One face of this target is a chemical patchwork. Acidic side chains (Glu6, Glu9, Glu25 and Glu32) lie among basic ones (Arg17 and Arg31), with greasy or neutral surface between them at Ile10, Ala13, Ile19, Thr35 and Leu36. A binder has to pair its charges with the right partners while still burying enough nonpolar surface. The target is the NAD(P)H-dependent oxidoreductase subunit E from Eubacteriales, and the binder is an 88-residue helical minibinder. All structures and binding effects described here were computed, and none has been tested in the laboratory.

Target sequence: MKHKEELKEIIKAYRDRGITCDQNELIQLLREVQTLFGGVIPQKALEKTAEKLELKMTFIDALLKRYPSIRTEDAPHTLSVCGGKNCAKRAALSDFVERTYGVQVGGTAEAGFRYKVTGCMKKCGKGPCVKWDGDIHTGMTEEKLRKLIEGER

Starting binder sequence: MEELVEKFKKLMRENKKDKTKMYLESRKIIKEFEKKGEIDPEITRILRQAIAGVKDPDDLREFISRAKEKGASPIVIELLEELLKVLQ

Predicted structure:
Amino acid sequence: MKHKEELKEIIKAYRDRGITCDQNELIQLLREVQTLFGGVIPQKALEKTAEKLELKMTFIDALLKRYPSIRTEDAPHTLSVCGGKNCAKRAALSDFVERTYGVQVGGTAEAGFRYKVTGCMKKCGKGPCVKWDGDIHTGMTEEKLRKLIEGER
Amino acid sequence: MEELVEKFKKLMRENKKDKTKMYLESRKIIKEFEKKGEIDPEITRILRQAIAGVKDPDDLREFISRAKEKGASPIVIELLEELLKVLQ
């Protein structure tokens, strides 16, 4: 596993402060681990983190479901479609995603993303919006969204 | 301390599109100055958390507000404001 020593240093810093059961601090720790590994936490790194903090993986998994911007190997990307009731073009994008990638809200697509609908992104005037890995993209069309998901330009 | 601030500002500007590289380089600078006894561990922790944890300017503005309420040093606030400029 790459970055073993850095991972140990990060975990030790949080343990030495004695605050590893505080969810806000645990999320900050996981964001450092995510960044250390280039945006996706390897399963072994996640397991090592849980082991060193004496936390159950079921607790970590539940926490990660509430924070989809923290990505792991089984769902390395997150796509959120705007769920505001004033986003008239949202339904077309949601239907496209569900048809094209065989996924329902709350599910994980085989193309490698967790799919969810969120509240208003405060960009409604700029056309349909999505959030991809925490970044808001406006003026989305089906083609632009496909290119974003599949890594094309 | 002014040397440290300028190194971090340069780092942020040069790596604005690659947060992993920005984070790794920040750790190198932190270790360099910690060996000299020139950096406060609280400052290093706050910077690392900001670089790793914030994805957009609104999150960073909230992070800065909380840091000010907790009495973060002026140096930390200056560096967070620079990160905000870089991310916009």

The starting binder met the target mainly through helices 2 and 3. On helix 2, binder Tyr23 packed on target Glu32, Thr35 and Leu36 and hydrogen-bonded to Glu32, while binder Arg27 and Lys31 both formed salt bridges with target Glu9. Binder Thr20 hydrogen-bonded to the backbone of target Thr35, and binder Leu24 packed on target Leu36. On helix 3, binder Arg45 lay against target Arg17, a like charge. Binder Arg48 paired with target Glu32, Gln49 hydrogen-bonded to target Tyr14 and packed on Gln28, and Ala52 packed on target Glu32. Each variant below was built on the running best at that point.

## Glu6→Arg

This mutation on binder helix 1 was predicted to be neutral, and the starting design remained the running best. Neither Glu6 nor its replacement had a steady target contact. Reversing a charge probably mattered little because the position faced away from the interface.

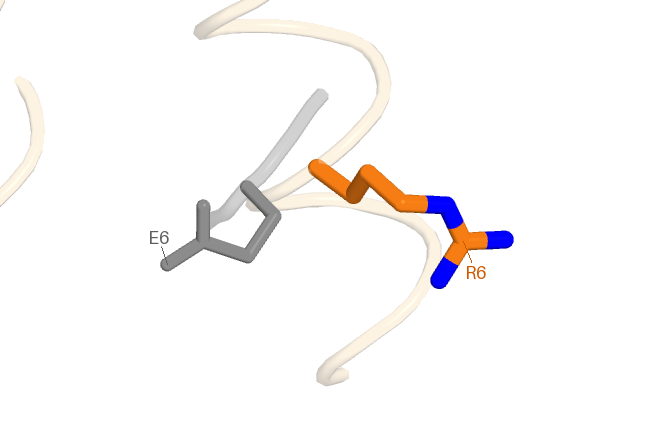
Close-up of binder Glu6→Arg, with the old side chain gray and the new one orange; no target residue (blue) is close enough to be drawn. The close-ups each come from a single predicted structure, whose polar contacts are dashed; the text follows the consensus of the predictions, so the two can differ.

## Tyr23→Glu + Arg45→Phe + Gln49→Lys

This variant was a far poorer predicted binder and was not carried forward. Tyr23, on helix 2, had contacted target Glu32, Thr35 and Leu36; Arg45 and Gln49, on helix 3, had touched target Arg17 and the Tyr14/Gln28 pair. The model gave no reliable placement for the variant, so its new contacts are unknown. One likely contributor was Glu23, which would put a negative charge where Tyr23 had met target Glu32. The three effects cannot be separated.

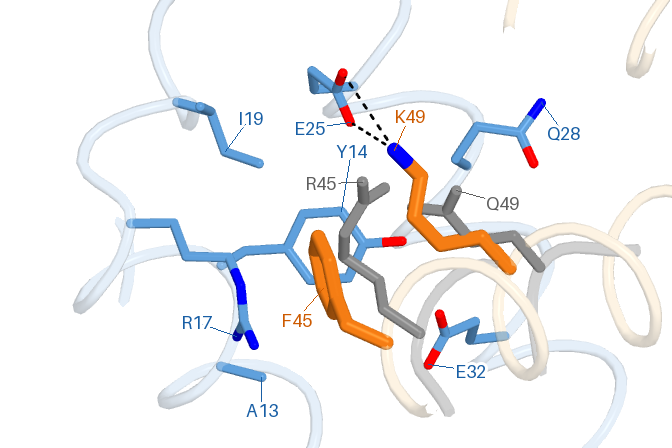
Close-up of binder Gln49→Lys and Arg45→Phe, with target Ala13, Tyr14, Arg17, Ile19, Glu25, Gln28 and Glu32.

## Gln49→Asn + Gly53→Lys + Asp56→Ser

Binding was predicted to be severely impaired, so the starting design stayed in place. Gln49 had bonded to target Tyr14 and packed on Gln28; Gly53, also on helix 3, had made only slight contact with target Arg31; Asp56, in the following loop, had touched nothing steadily. The variant's pose was too uncertain to read. Lys53 may have hurt by bringing a positive charge toward Arg31, though the blame could lie with any of the three.

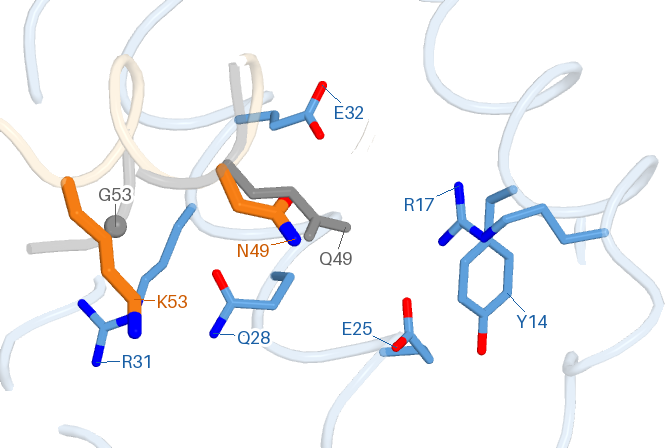
Close-up of binder Gln49→Asn and Gly53→Lys, with target Tyr14, Arg17, Glu25, Gln28, Arg31 and Glu32.

## Asp56→Asn

This loop mutation was predicted to improve binding, and the variant became the running best. Neither Asp56 nor Asn56 contacted the target steadily. The visible change was elsewhere: binder Arg27 gained a salt bridge with target Glu32. Removing a negative charge from the binder may have helped indirectly, but the contacts do not show how.

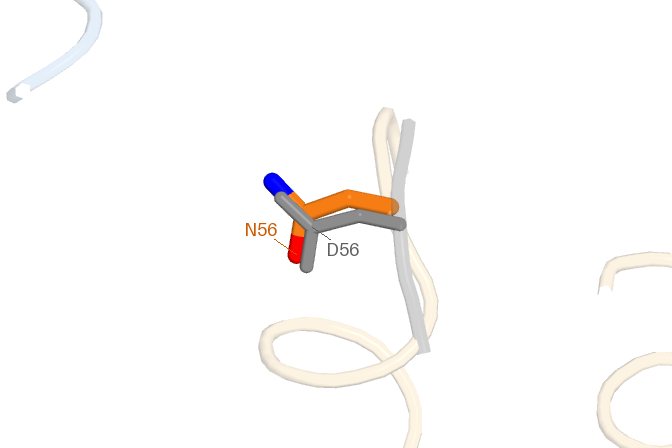
Close-up of binder Asp56→Asn, with the old binder laid onto the new pose; no target residue is close enough to be drawn.

## Arg45→Met + Pro57→Ala + Ser65→Arg

Together these mutations were predicted to stabilize the complex, and the variant was carried forward. On helix 3, Arg45 had sat near target Arg17 with the same charge. Met45 instead packed on target Ala13, Tyr14, Arg17 and Ile19, and binder Gln49 gained a hydrogen bond to target Glu25, although Leu24 lost its packing on Leu36. Residues 57 and 65, on helix 4, had no steady target contact before or after. Replacing a repelled charge with a flexible nonpolar side chain plausibly explains part of the gain, but the other two mutations were never tested apart from it.

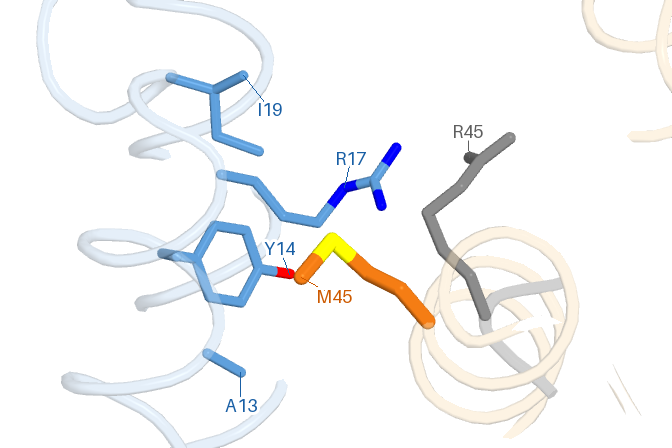
Close-up of binder Arg45→Met, with target Ala13, Tyr14, Arg17 and Ile19.

## Thr20→Ser + Gln49→Gly + Ala52→Gly

This was a poorer predicted binder, and the running best was kept. On helix 2, Ser20 still hydrogen-bonded to the target backbone, at Thr35 and Leu36, but no longer at Gly38. On helix 3, Gly49 lost the hydrogen bonds to target Tyr14 and Glu25. Gly52 kept its backbone hydrogen bond to Thr35 but lost Ala52's packing on Glu32 and Thr35. Binder Met45 also lost its packing on Ala13, Tyr14 and Arg17. The shared theme was lost side-chain surface, a likely cause that cannot be assigned to one position.

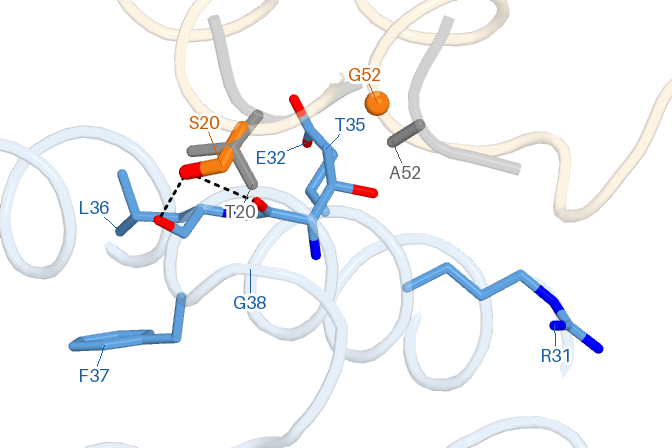
Close-up of binder Thr20→Ser and Ala52→Gly, with target Arg31, Glu32, Thr35, Leu36, Phe37 and Gly38.

## Leu24→Ile

Tested alone, this helix 2 mutation was predicted to be deleterious, and Leu24 was retained. Leu24 had only grazed target His3, Glu6 and Leu36, whereas Ile24 packed on Leu36. Against that apparent gain, binder Thr20 lost its hydrogen bond to the backbone of target Gly38. That loss may have outweighed the added packing.

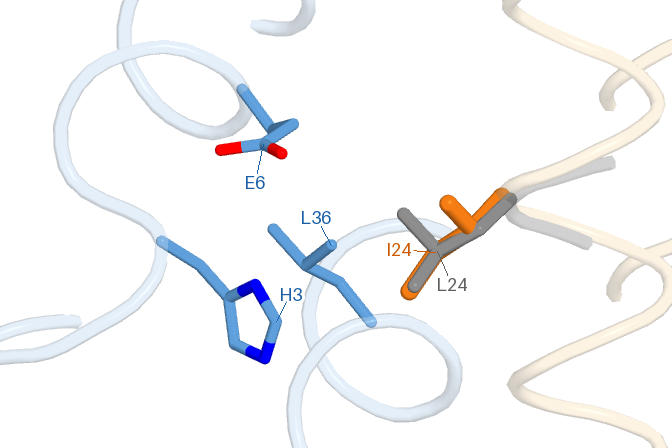
Close-up of binder Leu24→Ile, with target His3, Glu6 and Leu36.

## Arg27→Glu + Glu42→Met + Gln49→His

This variant was predicted to destabilize the complex strongly, and it was dropped. In the running best, Arg27 on helix 2 paired with target Glu9, while Glu42 and Gln49 on helix 3 met target Arg17 and the Tyr14/Glu25/Gln28 group. No dependable pose emerged. Glu27 would face target Glu9 with a matching negative charge, a probable source of trouble, but the mutations were not isolated.

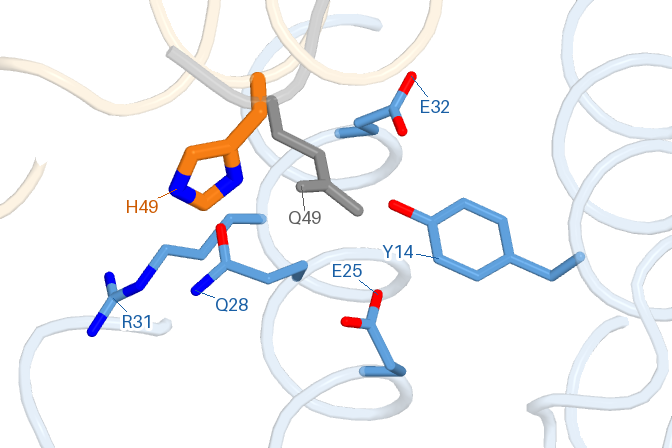
Close-up of binder Gln49→His, with the variant laid onto the earlier design's pose and target Tyr14, Glu25, Gln28, Arg31 and Glu32 drawn.

## Lys19→Arg + Glu42→Leu + Gln49→Leu

The combination was a much poorer predicted binder, leaving the running best unchanged. Residue 19, on helix 2, touched target Thr35 only lightly in either form. On helix 3, Leu42 lost contact with target Arg17, and Leu49 kept packing on Gln28 but lost the hydrogen bonds to Tyr14 and Glu25. Binder Met45 also gave up its packing on Ala13, Tyr14 and Ile19. A nonpolar side chain cannot replace Gln49's hydrogen bonds, which probably contributed.

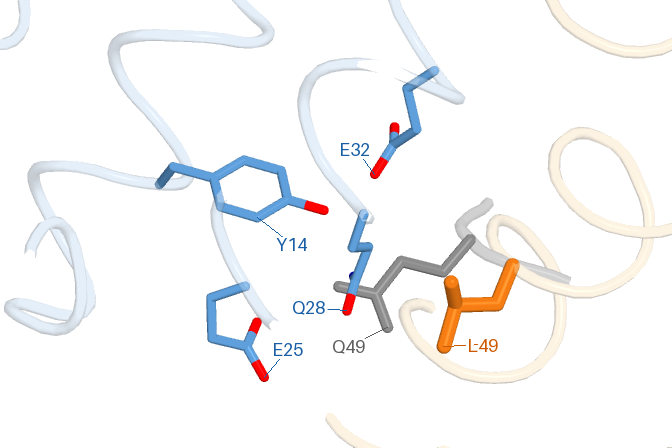
Close-up of binder Gln49→Leu, with target Tyr14, Glu25, Gln28 and Glu32.

## Lys31→His + Lys55→Met + Asp58→Asn

Binding was predicted to be greatly impaired, and none of these mutations was kept. Lys31, on helix 2, lost its salt bridge with target Glu9 on becoming His. Lys55, in the loop after helix 3, likewise lost one with target Asp135. Residue 58, on helix 4, had no steady contact in either form. Binder Gln49 exchanged its hydrogen bond to target Glu25 for one to Gln28. The loss of positive charge opposite acidic residues is a reasonable explanation, without showing which lysine mattered more.

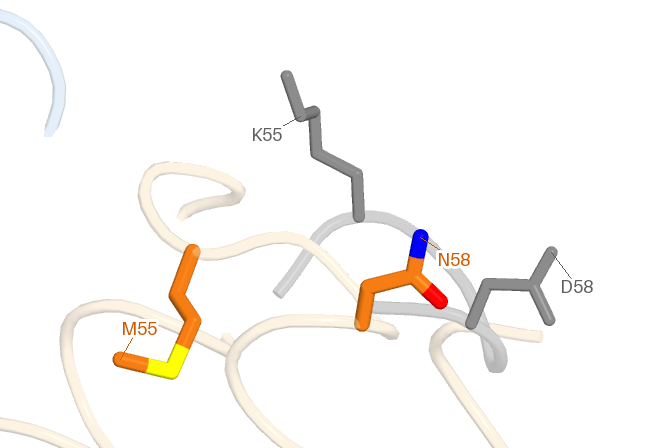
Close-up of binder Lys55→Met and Asp58→Asn, with the old binder laid onto the new pose; no target residue is close enough to be drawn.

## Met12→Phe + Asp40→Ser + Arg48→Leu

This was a better predicted binder and became the running best. Residue 12, on helix 1, and residue 40, in a loop, had no steady target contact before or after. On helix 3, Arg48 gave up its salt bridge with target Glu32, and Leu48 only brushed that residue. Binder Thr20's bond to the Gly38 backbone and Lys55's salt bridge with Asp135 also disappeared. The listed contacts therefore do not explain the improvement, and no single mutation can claim it.

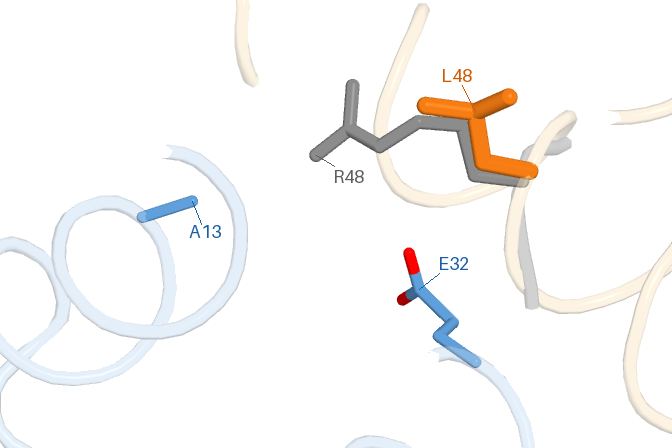
Close-up of binder Arg48→Leu, with target Ala13 and Glu32.

## Lys31→Arg + Leu48→Gln + Ala52→Val

Predicted binding was impaired, so the running best stood. Arg31, on helix 2, kept the salt bridge with target Glu9 and added one with Glu6. On helix 3, Gln48 touched Glu32 as lightly as Leu48 had, while Val52 extended Ala52's packing on Glu32 and Thr35 to Arg31. Elsewhere, binder Gln49 lost its hydrogen bond to target Glu25 and Met45 its packing on Ala13. Those losses may have outweighed the local gains, though their origin is unclear.

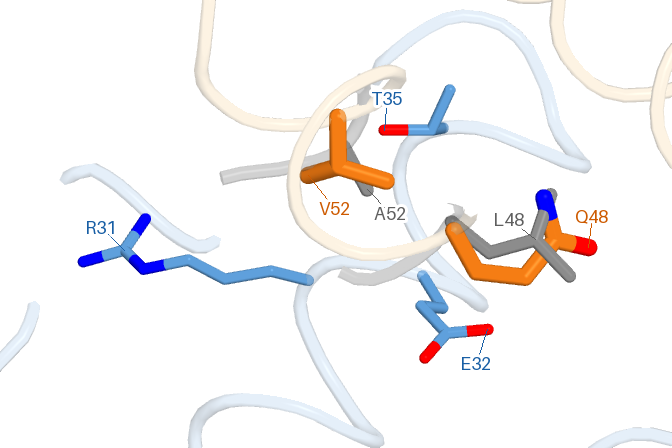
Close-up of binder Ala52→Val and Leu48→Gln, with target Arg31, Glu32 and Thr35.

## Tyr23→Ile + Met45→Leu + Leu48→Asn

This variant was a far poorer predicted binder and went no further. Tyr23, on helix 2, had packed on target Ile10, Glu32, Thr35 and Leu36 and hydrogen-bonded to Glu32. On helix 3, Met45 had packed on Ala13, Tyr14 and Arg17, while Leu48 had barely met Glu32. The replacement contacts could not be modeled reliably. Ile23 cannot supply tyrosine's side-chain hydrogen bond, a plausible but unisolated cause.

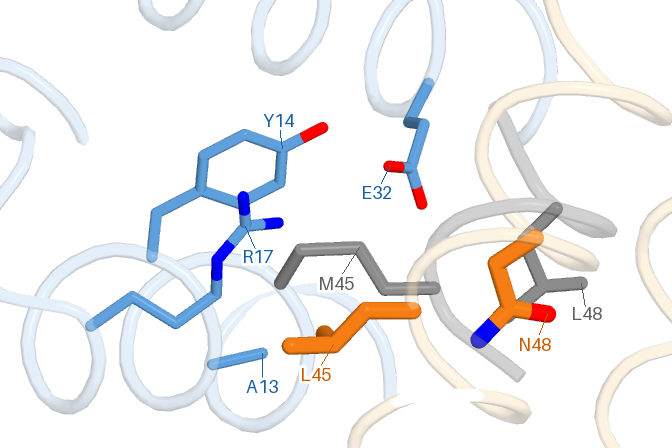
Close-up of binder Met45→Leu and Leu48→Asn, with the variant laid onto the earlier design's pose and target Ala13, Tyr14, Arg17 and Glu32 drawn.

## Glu42→Asp

This single helix 3 mutation was predicted to be neutral, and Glu42 stayed in the running best. Glu42 had no steady target contact in that design, whereas Asp42 formed a salt bridge with target Arg17. The new pairing brought no clear predicted benefit, and the contacts do not say why.

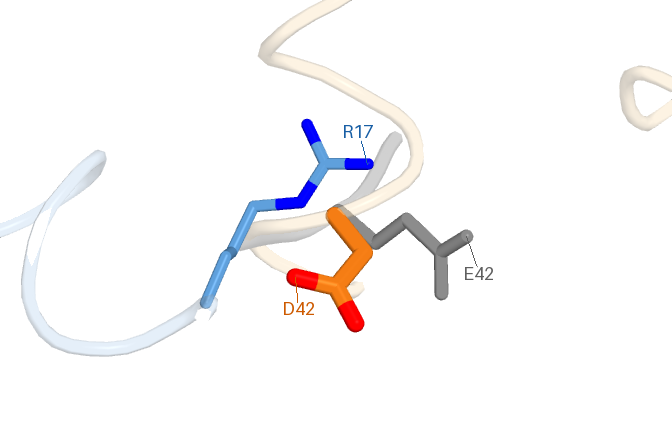
Close-up of binder Glu42→Asp, with target Arg17.

## Leu24→Val + Arg27→Lys + Ala52→Leu

The predicted effect was strongly deleterious, and the variant was set aside. On helix 2, Leu24 had packed on target His3 and Arg27 had paired with Glu9; on helix 3, Ala52 had packed on Glu32 and Thr35. Without a credible pose, the replacements' contacts cannot be assessed. Lys27 preserved the positive charge, so charge loss is not the explanation. Leu52 may have been too bulky for a spot filled by alanine, but this remains a guess.

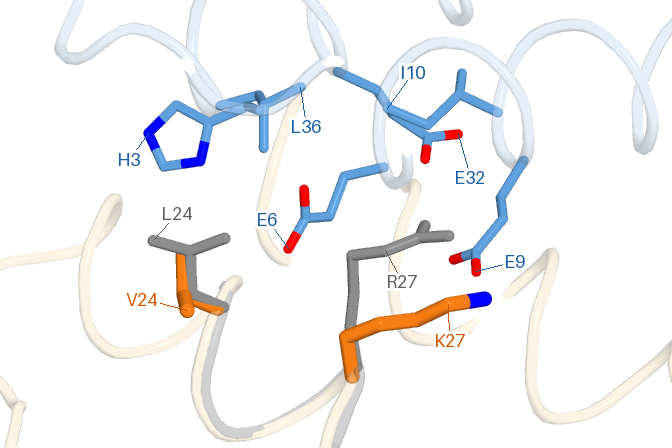
Close-up of binder Arg27→Lys and Leu24→Val, with the variant laid onto the earlier design's pose and target His3, Glu6, Glu9, Ile10, Glu32 and Leu36 drawn.

## Met1→Gly + Leu24→Ile + Ile43→Glu

These mutations were jointly predicted to be beneficial, and the variant became the running best. Residue 1, at the flexible start of the chain, and residue 43, on helix 3, had no steady target contact before or after. On helix 2, Leu24 had packed on target His3, while Ile24 packed on Leu36. That nonpolar pairing may have helped. The same mutation had been deleterious alone in an earlier background, so its value depended on context or on its companions.

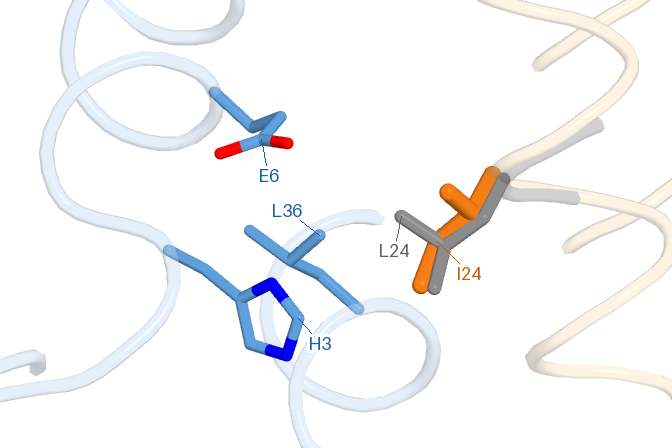
Close-up of binder Leu24→Ile, with target His3, Glu6 and Leu36.

## Tyr23→His + Ile24→Gly + Gln49→Ser

This was a far poorer predicted binder, and the running best was retained. Tyr23 and Ile24, on helix 2, had covered target Ile10, Thr35 and Leu36, with Tyr23 also bonding to Glu32. Gln49, on helix 3, had joined Tyr14, Glu25 and Gln28. The variant could not be placed with confidence. All three replacements were smaller, so lost contact surface is a likely contributor, with no way to rank the positions.

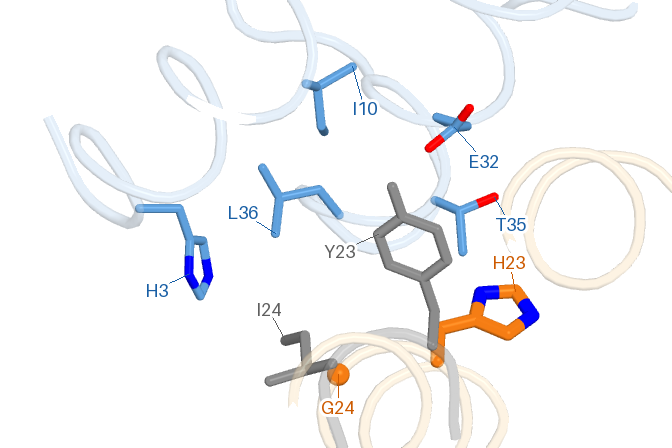
Close-up of binder Tyr23→His and Ile24→Gly, with the variant laid onto the earlier design's pose and target His3, Ile10, Glu32, Thr35 and Leu36 drawn.

## The resulting design

The overall best was the variant carrying Met1→Gly + Leu24→Ile + Ile43→Glu on top of the earlier retained mutations. It was a far better predicted binder than the starting design, with a confidently modeled interface.

Final binder sequence: GEELVEKFKKLFRENKKDKTKMYIESRKIIKEFEKKGEISPEETMILLQAIAGVKNADDLREFIRRAKEKGASPIVIELLEELLKVLQ

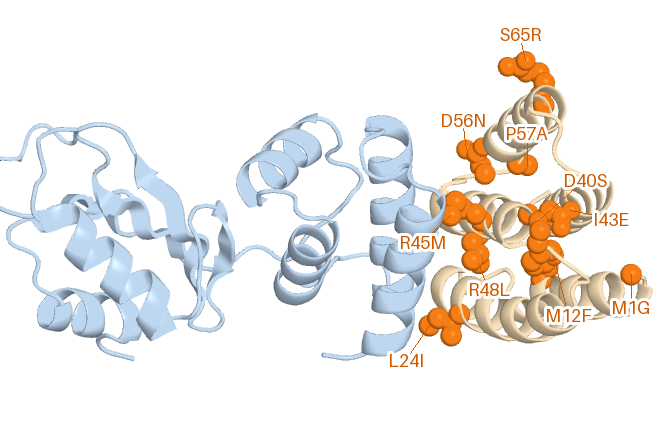
The whole final complex, with the target pale blue, the binder pale orange, and side chains that differ from the start shown as orange spheres.

## What this target wants from a binder

The predictions favored a two-helix interface. On helix 2, position 23 called for tyrosine, which combined packing on target Ile10, Thr35 and Leu36 with a hydrogen bond to Glu32; Glu, Ile and His all appeared in far poorer variants. Positions 27 and 31 favored Arg and Lys opposite target Glu9. Like-for-like charge swaps there also occurred in poorer combinations, so charge alone may not suffice. Position 24 suited a branched nonpolar side chain against Leu36, but the benefit of Ile depended on context.

On helix 3, position 45 favored Met beside target Ala13, Tyr14 and Arg17, rather than the original Arg. Position 49 favored Gln, which served target Tyr14, Glu25 and Gln28 together; all six replacements tested there came in poorer variants. Position 52 favored small Ala, since Gly, Val and Leu all accompanied losses. Most of these comparisons involved several mutations at once, so they are leanings rather than rules.

The predictions advised against negative charge facing Glu9 or Glu32, positive charge crowding Arg17 or Arg31, and the loss of Gln49's hydrogen bonds. They also showed that positions without target contact can matter: Asp56→Asn helped on its own, whereas Glu6→Arg changed little.